Computed substitutions in an antibody Fv directed at 30S ribosomal protein S20

The target was 30S ribosomal protein S20 from Hyphomicrobiales, a protein of the small ribosomal subunit that binds ribosomal RNA; the chain used may be one domain of it. The site combined one face of a helix, from Arg17 to Glu34, with the loop before it, Ala10 to Thr16, and a short stretch near the C-terminus, Ile79 and Asp80. It was mostly basic, with Arg12, Arg17, Arg20 and Arg26 exposed, but Glu23 and Glu34 supplied negative charge, and Val13, Ile15 and Ile79 were greasy.

Target sequence: MAAPVTPKPAKRVMITRIQRCEEMQRQFNHAISEHAKAKRAAKARALQKKAKRYCAGKRQAQGIRAYAEALRLLGVQPIDQ

The binder was an antibody Fv. Its heavy-chain residues carry the prefix H: and its light-chain residues L:, while residues without a prefix belong to the target. Numbering runs sequentially along each chain and does not follow an antibody scheme.

Starting design, VH then VL: VH: QVQLVQSGAEVKKPGSSVKVSCKASGGYLIFLLISWVRQAPGQGLEWMGWILPTYRITNYAQKFQGRVIITADESSNTAYMELNSLKSEDTAVYYCAKIGREYSPSGNALILSGFDIWGQGTMVTVSS VL: DIVLTQTPLSLPVSLGDQASISCRSSQSLLGSDGNTLLHWYLQKPGQSPKLLIYKVSNRFSGVPDRFSGSGSGTDFTLKISRVEAEDLGVYFCSQVSESNVYTFGAGTKLELK

Structures and outcomes alike were computed, not measured, and experiments might show something different. Each step applied one or more substitutions to the parent, meaning the best design so far.

The first step placed methionine in place of H:Tyr55, in CDR-H2, and tyrosine in place of H:Arg101, in CDR-H3. H:Tyr55 had packed against Ile15, Gln19 and Glu23, and its side chain had hydrogen-bonded to Glu23 and to the backbone of Gln19. H:Arg101 had formed a salt bridge with Glu23. The double variant was predicted to be a poorer binder than the parent, which was retained. H:Met55 kept only Ile15, and H:Tyr101 lay against Ile79 and Asp80. Methionine cannot replace tyrosine's polar contacts and tyrosine carries no charge to pair with Glu23, so either loss may have contributed.

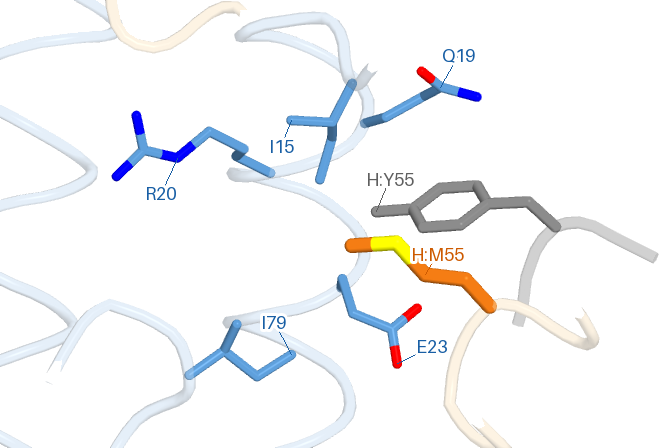
Methionine in place of H:Tyr55, with the old side chain in gray, the new one in orange and target residues including Ile15, Gln19 and Glu23 in blue. Throughout, dashed lines are the polar contacts of just the one model drawn; only those that persist from model to model count as bonds in the text.

The next step put tryptophan in place of H:Ile30, in CDR-H1, where isoleucine had made only light contact with Arg26. With this substitution, the predicted affinity of the binder for the target fell, and the parent stood. The modelled tryptophan found no lasting contact with the target, and H:Tyr55 lost its bond to the backbone of Gln19. The larger side chain was probably harder to accommodate here.

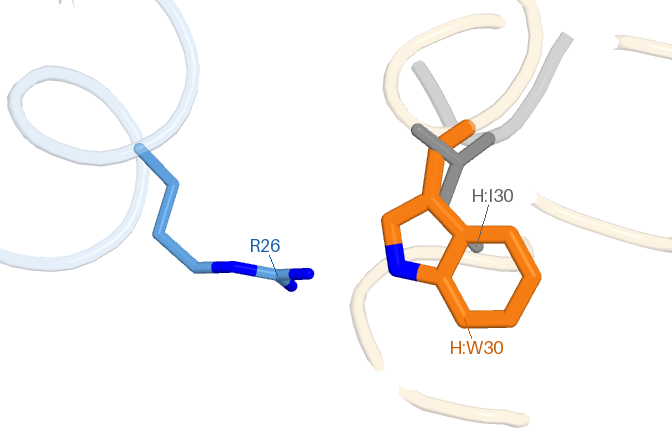
Tryptophan in place of H:Ile30, shown with target Arg26.

Aspartate in place of H:Arg101 was then combined with serine in place of L:Asn100, in CDR-L3. The arginine had paired with Glu23, and the asparagine side chain had bonded to the backbone of Lys11. Relative to the parent, the pair was predicted to disfavor complex formation strongly, and it was not carried forward. Neither new residue could be placed reliably in the model. Aspartate would set a negative charge where a positive one had faced Glu23, a plausible cause, although the serine was not tested separately.

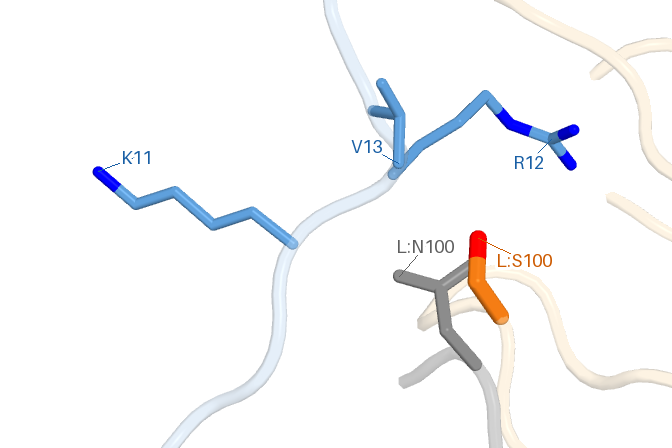
Serine in place of L:Asn100, shown with target Lys11, Arg12 and Val13.

Two neighbors in CDR-L3 changed next: alanine in place of L:Glu98 and leucine in place of L:Ser99. L:Glu98 had held Arg12 through a salt bridge, packing and a backbone-to-backbone hydrogen bond; L:Ser99 had only brushed Ala10. The variant was predicted to bind about on par with the parent, which stayed in place. L:Ala98 preserved the backbone bond, and L:Leu99 packed against Ala10. The new greasy contact may have offset the lost charge pair.

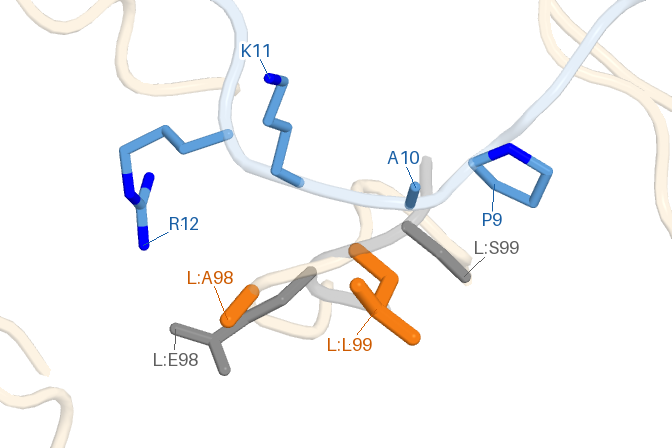
Alanine in place of L:Glu98 and leucine in place of L:Ser99, shown with target Ala10, Lys11 and Arg12.

Asparagine in place of H:Tyr28, in CDR-H1, was tested alone. The tyrosine had packed against His30 and hydrogen-bonded to Glu34. With asparagine there, the predicted affinity for the target fell, and the parent was unchanged. H:Asn28 still met His30 but no longer bonded to Glu34, and H:Phe31 also lost its contact with His30. Asparagine is smaller and has no aromatic ring, which probably left this edge of the interface weaker.

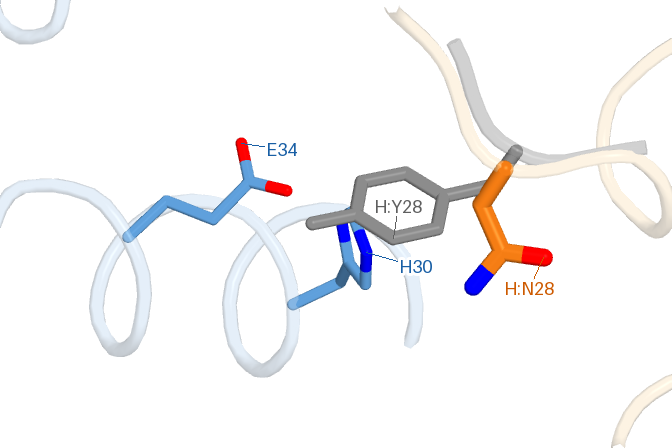
Asparagine in place of H:Tyr28, shown with target His30 and Glu34.

A triple substitution followed: arginine in place of H:Thr54 and glutamate in place of H:Asn59, both in CDR-H2, with aspartate in place of H:Tyr103, in CDR-H3. H:Thr54 had packed against Glu23, H:Asn59 had lightly met Lys8, and H:Tyr103 had covered Ile15, Arg20 and Asp80. Relative to the parent, the trio was predicted to disfavor complex formation, so none of it was kept. The model gave no dependable placement for the three new side chains. Loss of the aromatic ring at H:103 is one plausible cost, but the three effects cannot be separated.

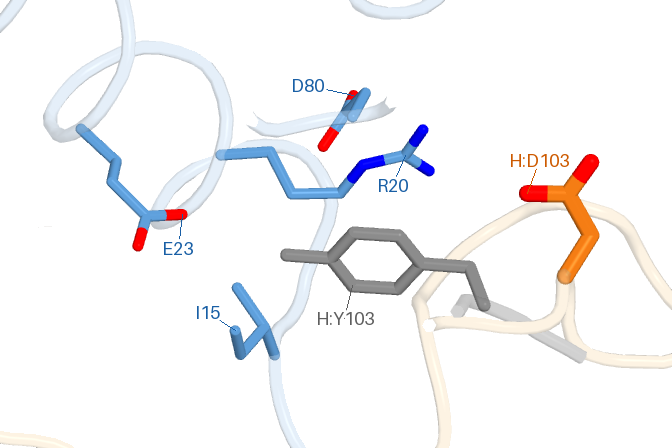
Aspartate in place of H:Tyr103, shown with target Ile15, Arg20, Glu23 and Asp80.

At H:54 alone, serine was then tried in place of the threonine that packed against Glu23. The variant was predicted to be a better binder than the parent, and it became the new parent. H:Ser54 kept the packing and added a hydrogen bond to Glu23. Serine retains the hydroxyl but is smaller than threonine, which may have let it approach the carboxylate more favorably.

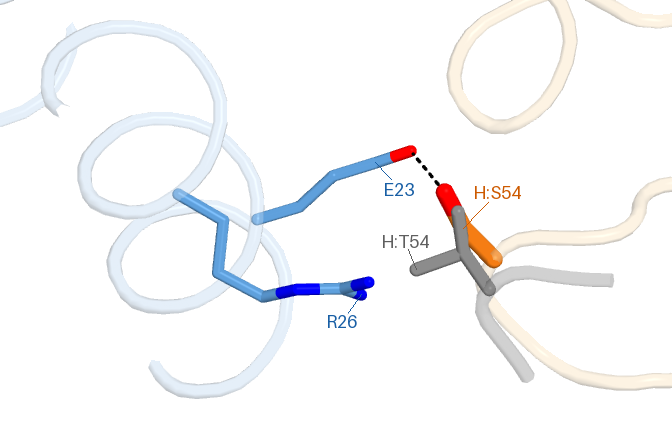
Serine in place of H:Thr54, shown with target Glu23 and Arg26.

From this parent, asparagine in place of H:Ser54 was joined by aspartate in place of H:Ser106, in CDR-H3, and aspartate in place of L:Asn100. H:Ser54 had bonded to and packed against Glu23, the backbone of H:Ser106 had bonded to Arg17, and L:Asn100 now grazed Lys11, Arg12 and Val13. With all three, the predicted affinity stayed about where it was, and the parent was kept. H:Asn54 still packed against Glu23 but bonded to Arg26; H:Asp106 kept only a faint contact with Arg17; L:Asp100 packed against Arg12 and bonded to the backbone of Val13. H:Ile57 gained contact with Val13 while H:Ile111 lost Arg12. Gains and losses appeared to balance.

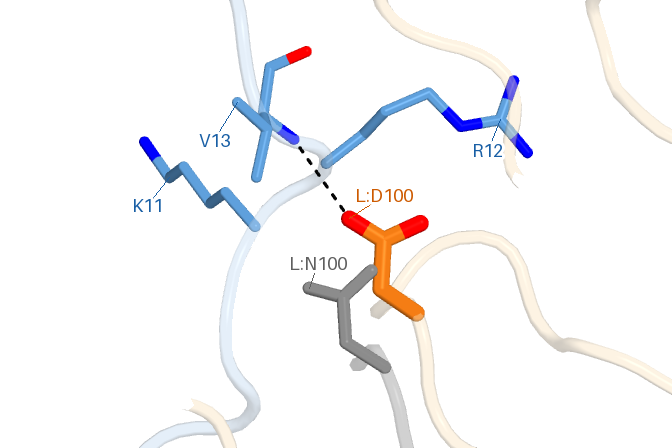
Aspartate in place of L:Asn100, shown with target Lys11, Arg12 and Val13.

The next step placed arginine in place of H:Tyr55, arginine in place of H:Tyr103 and glutamine in place of L:Asp33, in CDR-L1. The two tyrosines had the contacts already described, and L:Asp33 had formed a salt bridge with Arg12. Relative to the parent, this combination was predicted to disfavor complex formation, and it was dropped. The modelled binder shifted on the target. H:Arg55 paired with Glu23, packed against Ile15 and Gln19 and bonded to the backbone of Met14, while H:Arg101 paired with Asp80. However, H:Arg103 sat near the like-charged Arg20, L:Gln33 hardly reached Arg12, and contacts from H:Trp50, H:Ser54 and H:Gly107 were lost. Repulsion at Arg20 may have contributed.

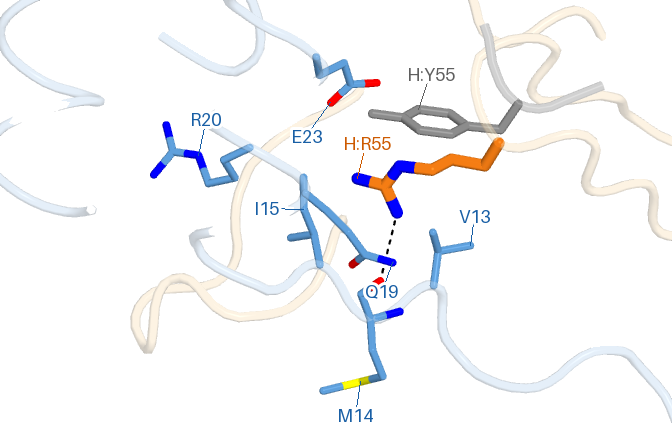
Arginine in place of H:Tyr55, shown with target Met14, Ile15, Gln19 and Glu23.

Tyrosine in place of H:Phe31, in CDR-H1, was paired with arginine in place of L:Asn35, in CDR-L1. The phenylalanine had packed against Glu23, Arg26, Gln27, His30 and Ile79; the asparagine had made slight contact with Arg12. The pair was predicted to be a poorer binder than the parent, which remained. H:Tyr31 retained every packing contact and gained a hydrogen bond to His30, whereas L:Arg35 had no lasting contact. Elsewhere, H:Gly107 lost its backbone bond to Arg20, H:Ile111 its packing against Arg12, and L:Glu98 its backbone bond to Arg12. Those losses fit the result, but which substitution caused them is unclear.

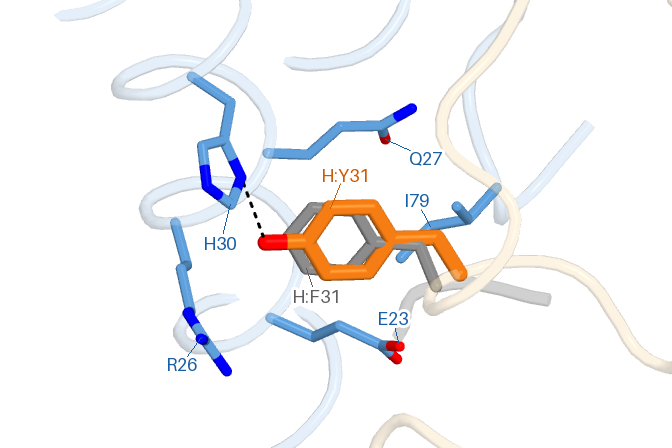
Tyrosine in place of H:Phe31, shown with target Glu23, Arg26, Gln27, His30 and Ile79.

Arginine in place of H:Tyr55 was next examined by itself, the tyrosine again having packed against Ile15, Gln19 and Glu23 and bonded to Glu23 and the Gln19 backbone. With this single substitution, the predicted affinity for the target fell, and the parent stayed. H:Arg55 bonded only to the backbone of Met14. H:Phe31 and H:Ser54 lost their packing against Glu23, and H:Trp50 lost Val13. A flexible charged chain was probably a poor replacement for an aromatic ring with a hydroxyl.

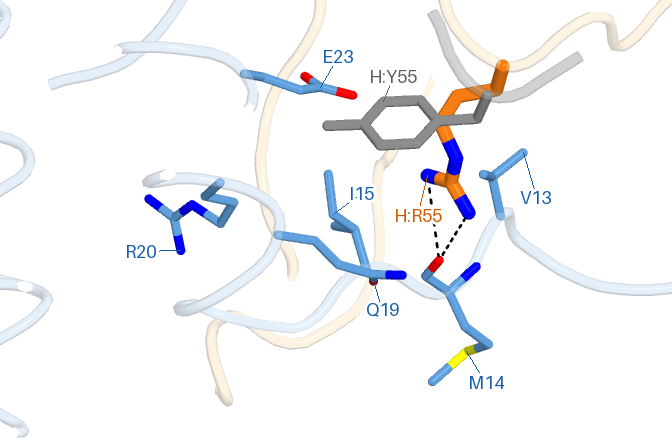
Arginine in place of H:Tyr55, shown with target Val13, Met14, Ile15, Gln19 and Glu23.

Phenylalanine in place of H:Tyr55 was then combined with proline in place of H:Ile111, in CDR-H3, where isoleucine had packed against Arg12. Relative to the parent, the pair was predicted to disfavor complex formation by a wide margin, and it was discarded. H:Phe55 kept the tyrosine's packing but neither of its hydrogen bonds, and H:Pro111 had no stable contact. H:Ser104 gained a backbone bond to Arg20, while H:Tyr103 lost its packing there. The missing hydroxyl and proline's rigid backbone are both possible causes.

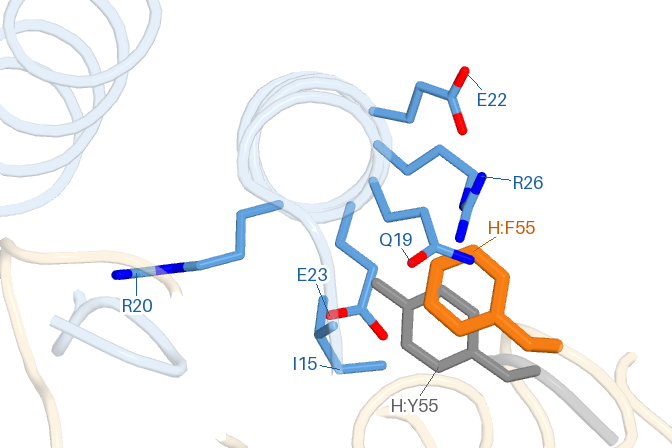
Phenylalanine in place of H:Tyr55, shown with target Ile15, Gln19, Glu23 and Arg26.

Three substitutions came together at positions with little or no contact: aspartate in place of H:Leu33, in CDR-H1, glutamate in place of H:Gly100, in CDR-H3, and tyrosine in place of L:Leu37, in CDR-L1. Only L:Leu37 had met the target, faintly, at Arg12. The triple variant was predicted to be a better binder than the parent, and all three changes were carried forward. H:Asp33 made slight contact with Ile79; the other two made none that lasted. H:Ser54 gained a backbone bond to Arg26 and H:Arg101 packed against Ile79, but H:Tyr55 lost its packing against Gln19, H:Ile111 its contact with Arg12, and L:Asp33 its salt bridge there. The contacts do not clearly explain the gain; added negative charge facing a basic target may have helped.

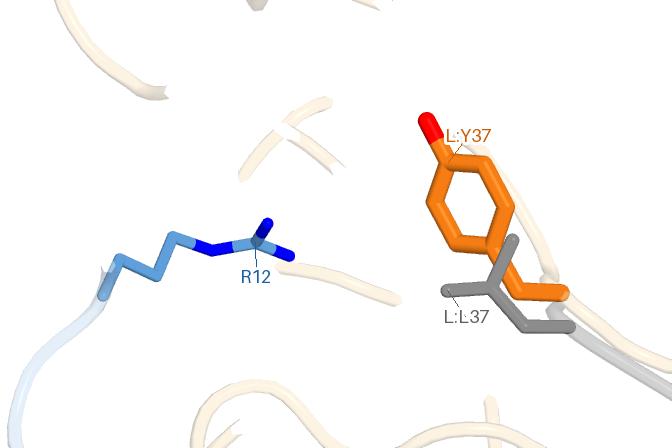
Tyrosine in place of L:Leu37, shown with target Arg12.

On the new parent, arginine in place of H:Tyr103 was tested alone. The tyrosine had packed against Ile15, Arg20 and Asp80. With arginine, the predicted affinity for the target fell, and the parent was kept. H:Arg103 bonded to the backbone of Gln81 instead. H:Ser54 gained a bond to Arg26, H:Tyr55 regained Gln19, and H:Arg101 paired with Asp80 but lost Ile79. These gains evidently did not compensate in the prediction, perhaps because the aromatic packing was gone.

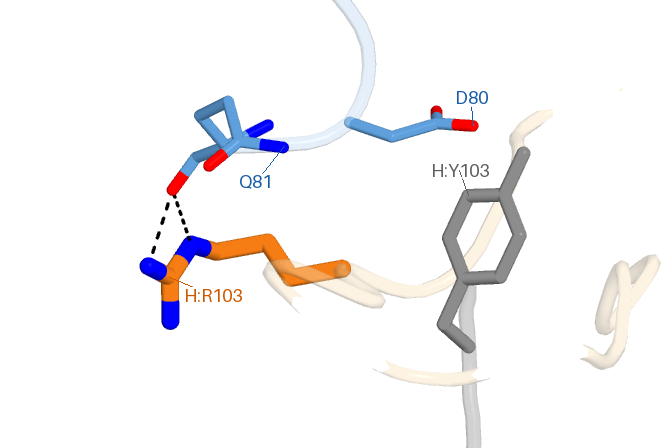
Arginine in place of H:Tyr103, with the old binder laid onto the new pose and target Asp80 and Gln81 drawn.

Arginine in place of L:Asn35, in CDR-L1, was then joined by threonine in place of L:Val96, in CDR-L3. Neither original residue had lasting contact with the target in this parent. Relative to the parent, the pair was predicted to favor complex formation, and both substitutions were carried forward. The new residues made no lasting contact either, so the interface offers no explanation, and the gain cannot be assigned to one of them.

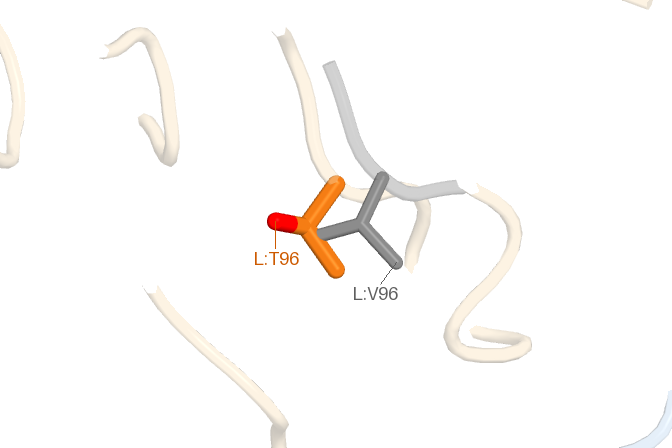
Threonine in place of L:Val96, with no target residue close enough to be drawn.

Tyrosine in place of H:Phe31 returned, now with tyrosine in place of H:Arg101. The phenylalanine had packed against Arg26, Gln27 and His30; the arginine had paired with Glu23 and packed against Ile79. The double variant was predicted to be a far poorer binder than the parent, which stood. Neither tyrosine could be positioned with confidence. Removing the positive charge opposite Glu23 is a likely contributor, though not an isolated one.

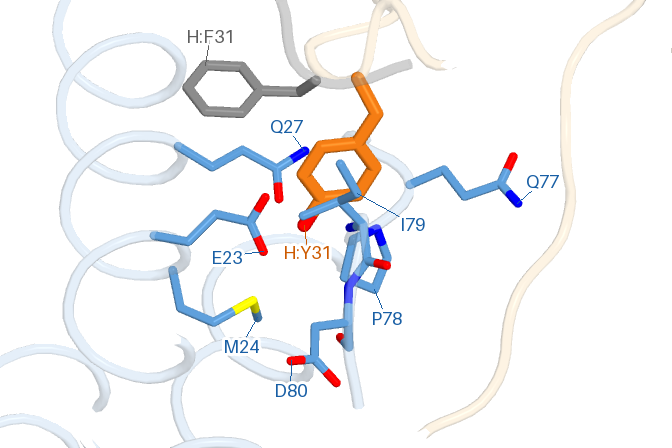
Tyrosine in place of H:Phe31, laid onto the earlier design's pose, with target residues including Glu23, Gln27 and Ile79.

Serine in place of H:Tyr103 was combined with alanine in place of H:Leu110, also in CDR-H3. The tyrosine had covered Ile15, Arg20 and Asp80; the leucine had packed against Val13 and Ile15 and shared a backbone-to-backbone bond with Val13. With both substitutions, the predicted affinity for the target fell sharply, and the parent remained. H:Ser103 bonded to Arg20 and the backbone of Gln81, and H:Ala110 kept its backbone bond and Ile15 but not its packing against Val13. H:Phe31 gained Glu23, while H:Glu74 lost a bond to His30 and L:Ser99 lost Ala10. Two smaller side chains probably buried too little surface.

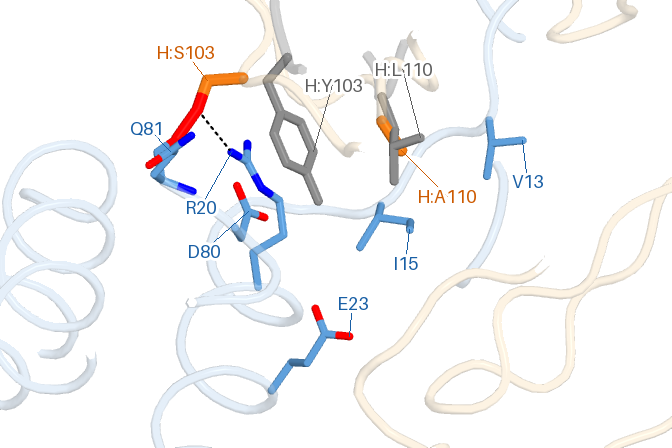
Serine in place of H:Tyr103 and alanine in place of H:Leu110, shown with target Val13, Ile15, Arg20, Asp80 and Gln81.

Threonine in place of H:Ser106 was also tried alone; the serine had bonded to Arg17 through its backbone. Relative to the parent, the change was predicted to leave complex formation essentially unaffected, and the parent was kept. H:Thr106 made the same backbone bond, which would explain why the altered side chain mattered little.

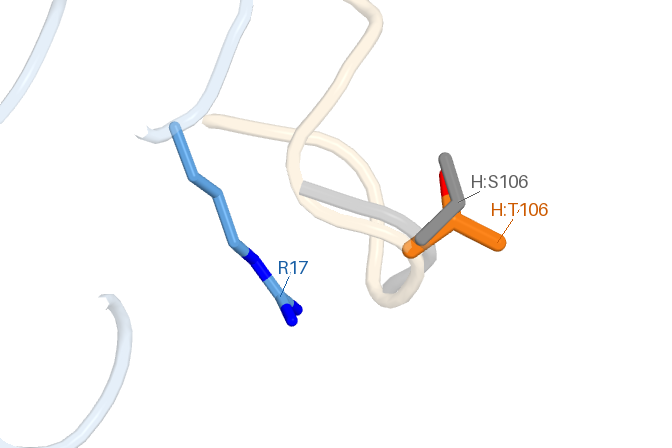
Threonine in place of H:Ser106, shown with target Arg17.

The overall best was therefore the parent carrying H:Ser54, H:Asp33, H:Glu100, L:Tyr37, L:Arg35 and L:Thr96. It was predicted to bind far better than the starting design.

Final design, VH then VL: VH: QVQLVQSGAEVKKPGSSVKVSCKASGGYLIFLDISWVRQAPGQGLEWMGWILPSYRITNYAQKFQGRVIITADESSNTAYMELNSLKSEDTAVYYCAKIEREYSPSGNALILSGFDIWGQGTMVTVSS VL: DIVLTQTPLSLPVSLGDQASISCRSSQSLLGSDGRTYLHWYLQKPGQSPKLLIYKVSNRFSGVPDRFSGSGSGTDFTLKISRVEAEDLGVYFCSQTSESNVYTFGAGTKLELK

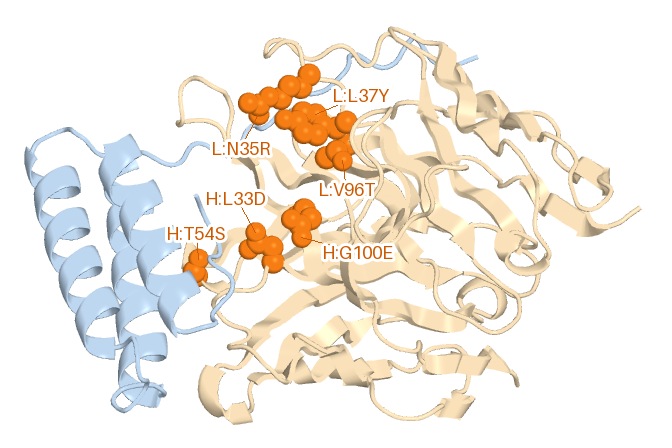
The whole final complex, with the target in pale blue, the binder in pale orange and the side chains that differ from the start as orange spheres.

Taken together, the predictions favored a heavy-chain-led interface. At H:55 they favored tyrosine, which combined packing with hydrogen bonds to Glu23 and Gln19; arginine fared worse alone, and methionine and phenylalanine fared worse in combinations. At H:103 they favored an aromatic side chain over Ile15 and Arg20; arginine lost alone, while aspartate and serine lost alongside other changes. H:28 favored tyrosine over asparagine, and H:30 favored isoleucine over tryptophan. At H:54 a small hydroxyl side chain beside Glu23 did best, with serine ahead of threonine. Keeping arginine at H:101, opposite Glu23, phenylalanine at H:31 and leucine at H:110 looked prudent, although their replacements were never tested alone. H:106 tolerated threonine, consistent with a backbone contact. The light chain seemed more forgiving near Ala10 and Arg12, and the gains at H:33, H:100, L:35, L:37 and L:96 came in groups with little direct contact, so they offer no firm rule for any single residue. The predictions advised against placing positive charge at H:103 near Arg20, trading the H:55 tyrosine for a flexible chain, or enlarging H:30.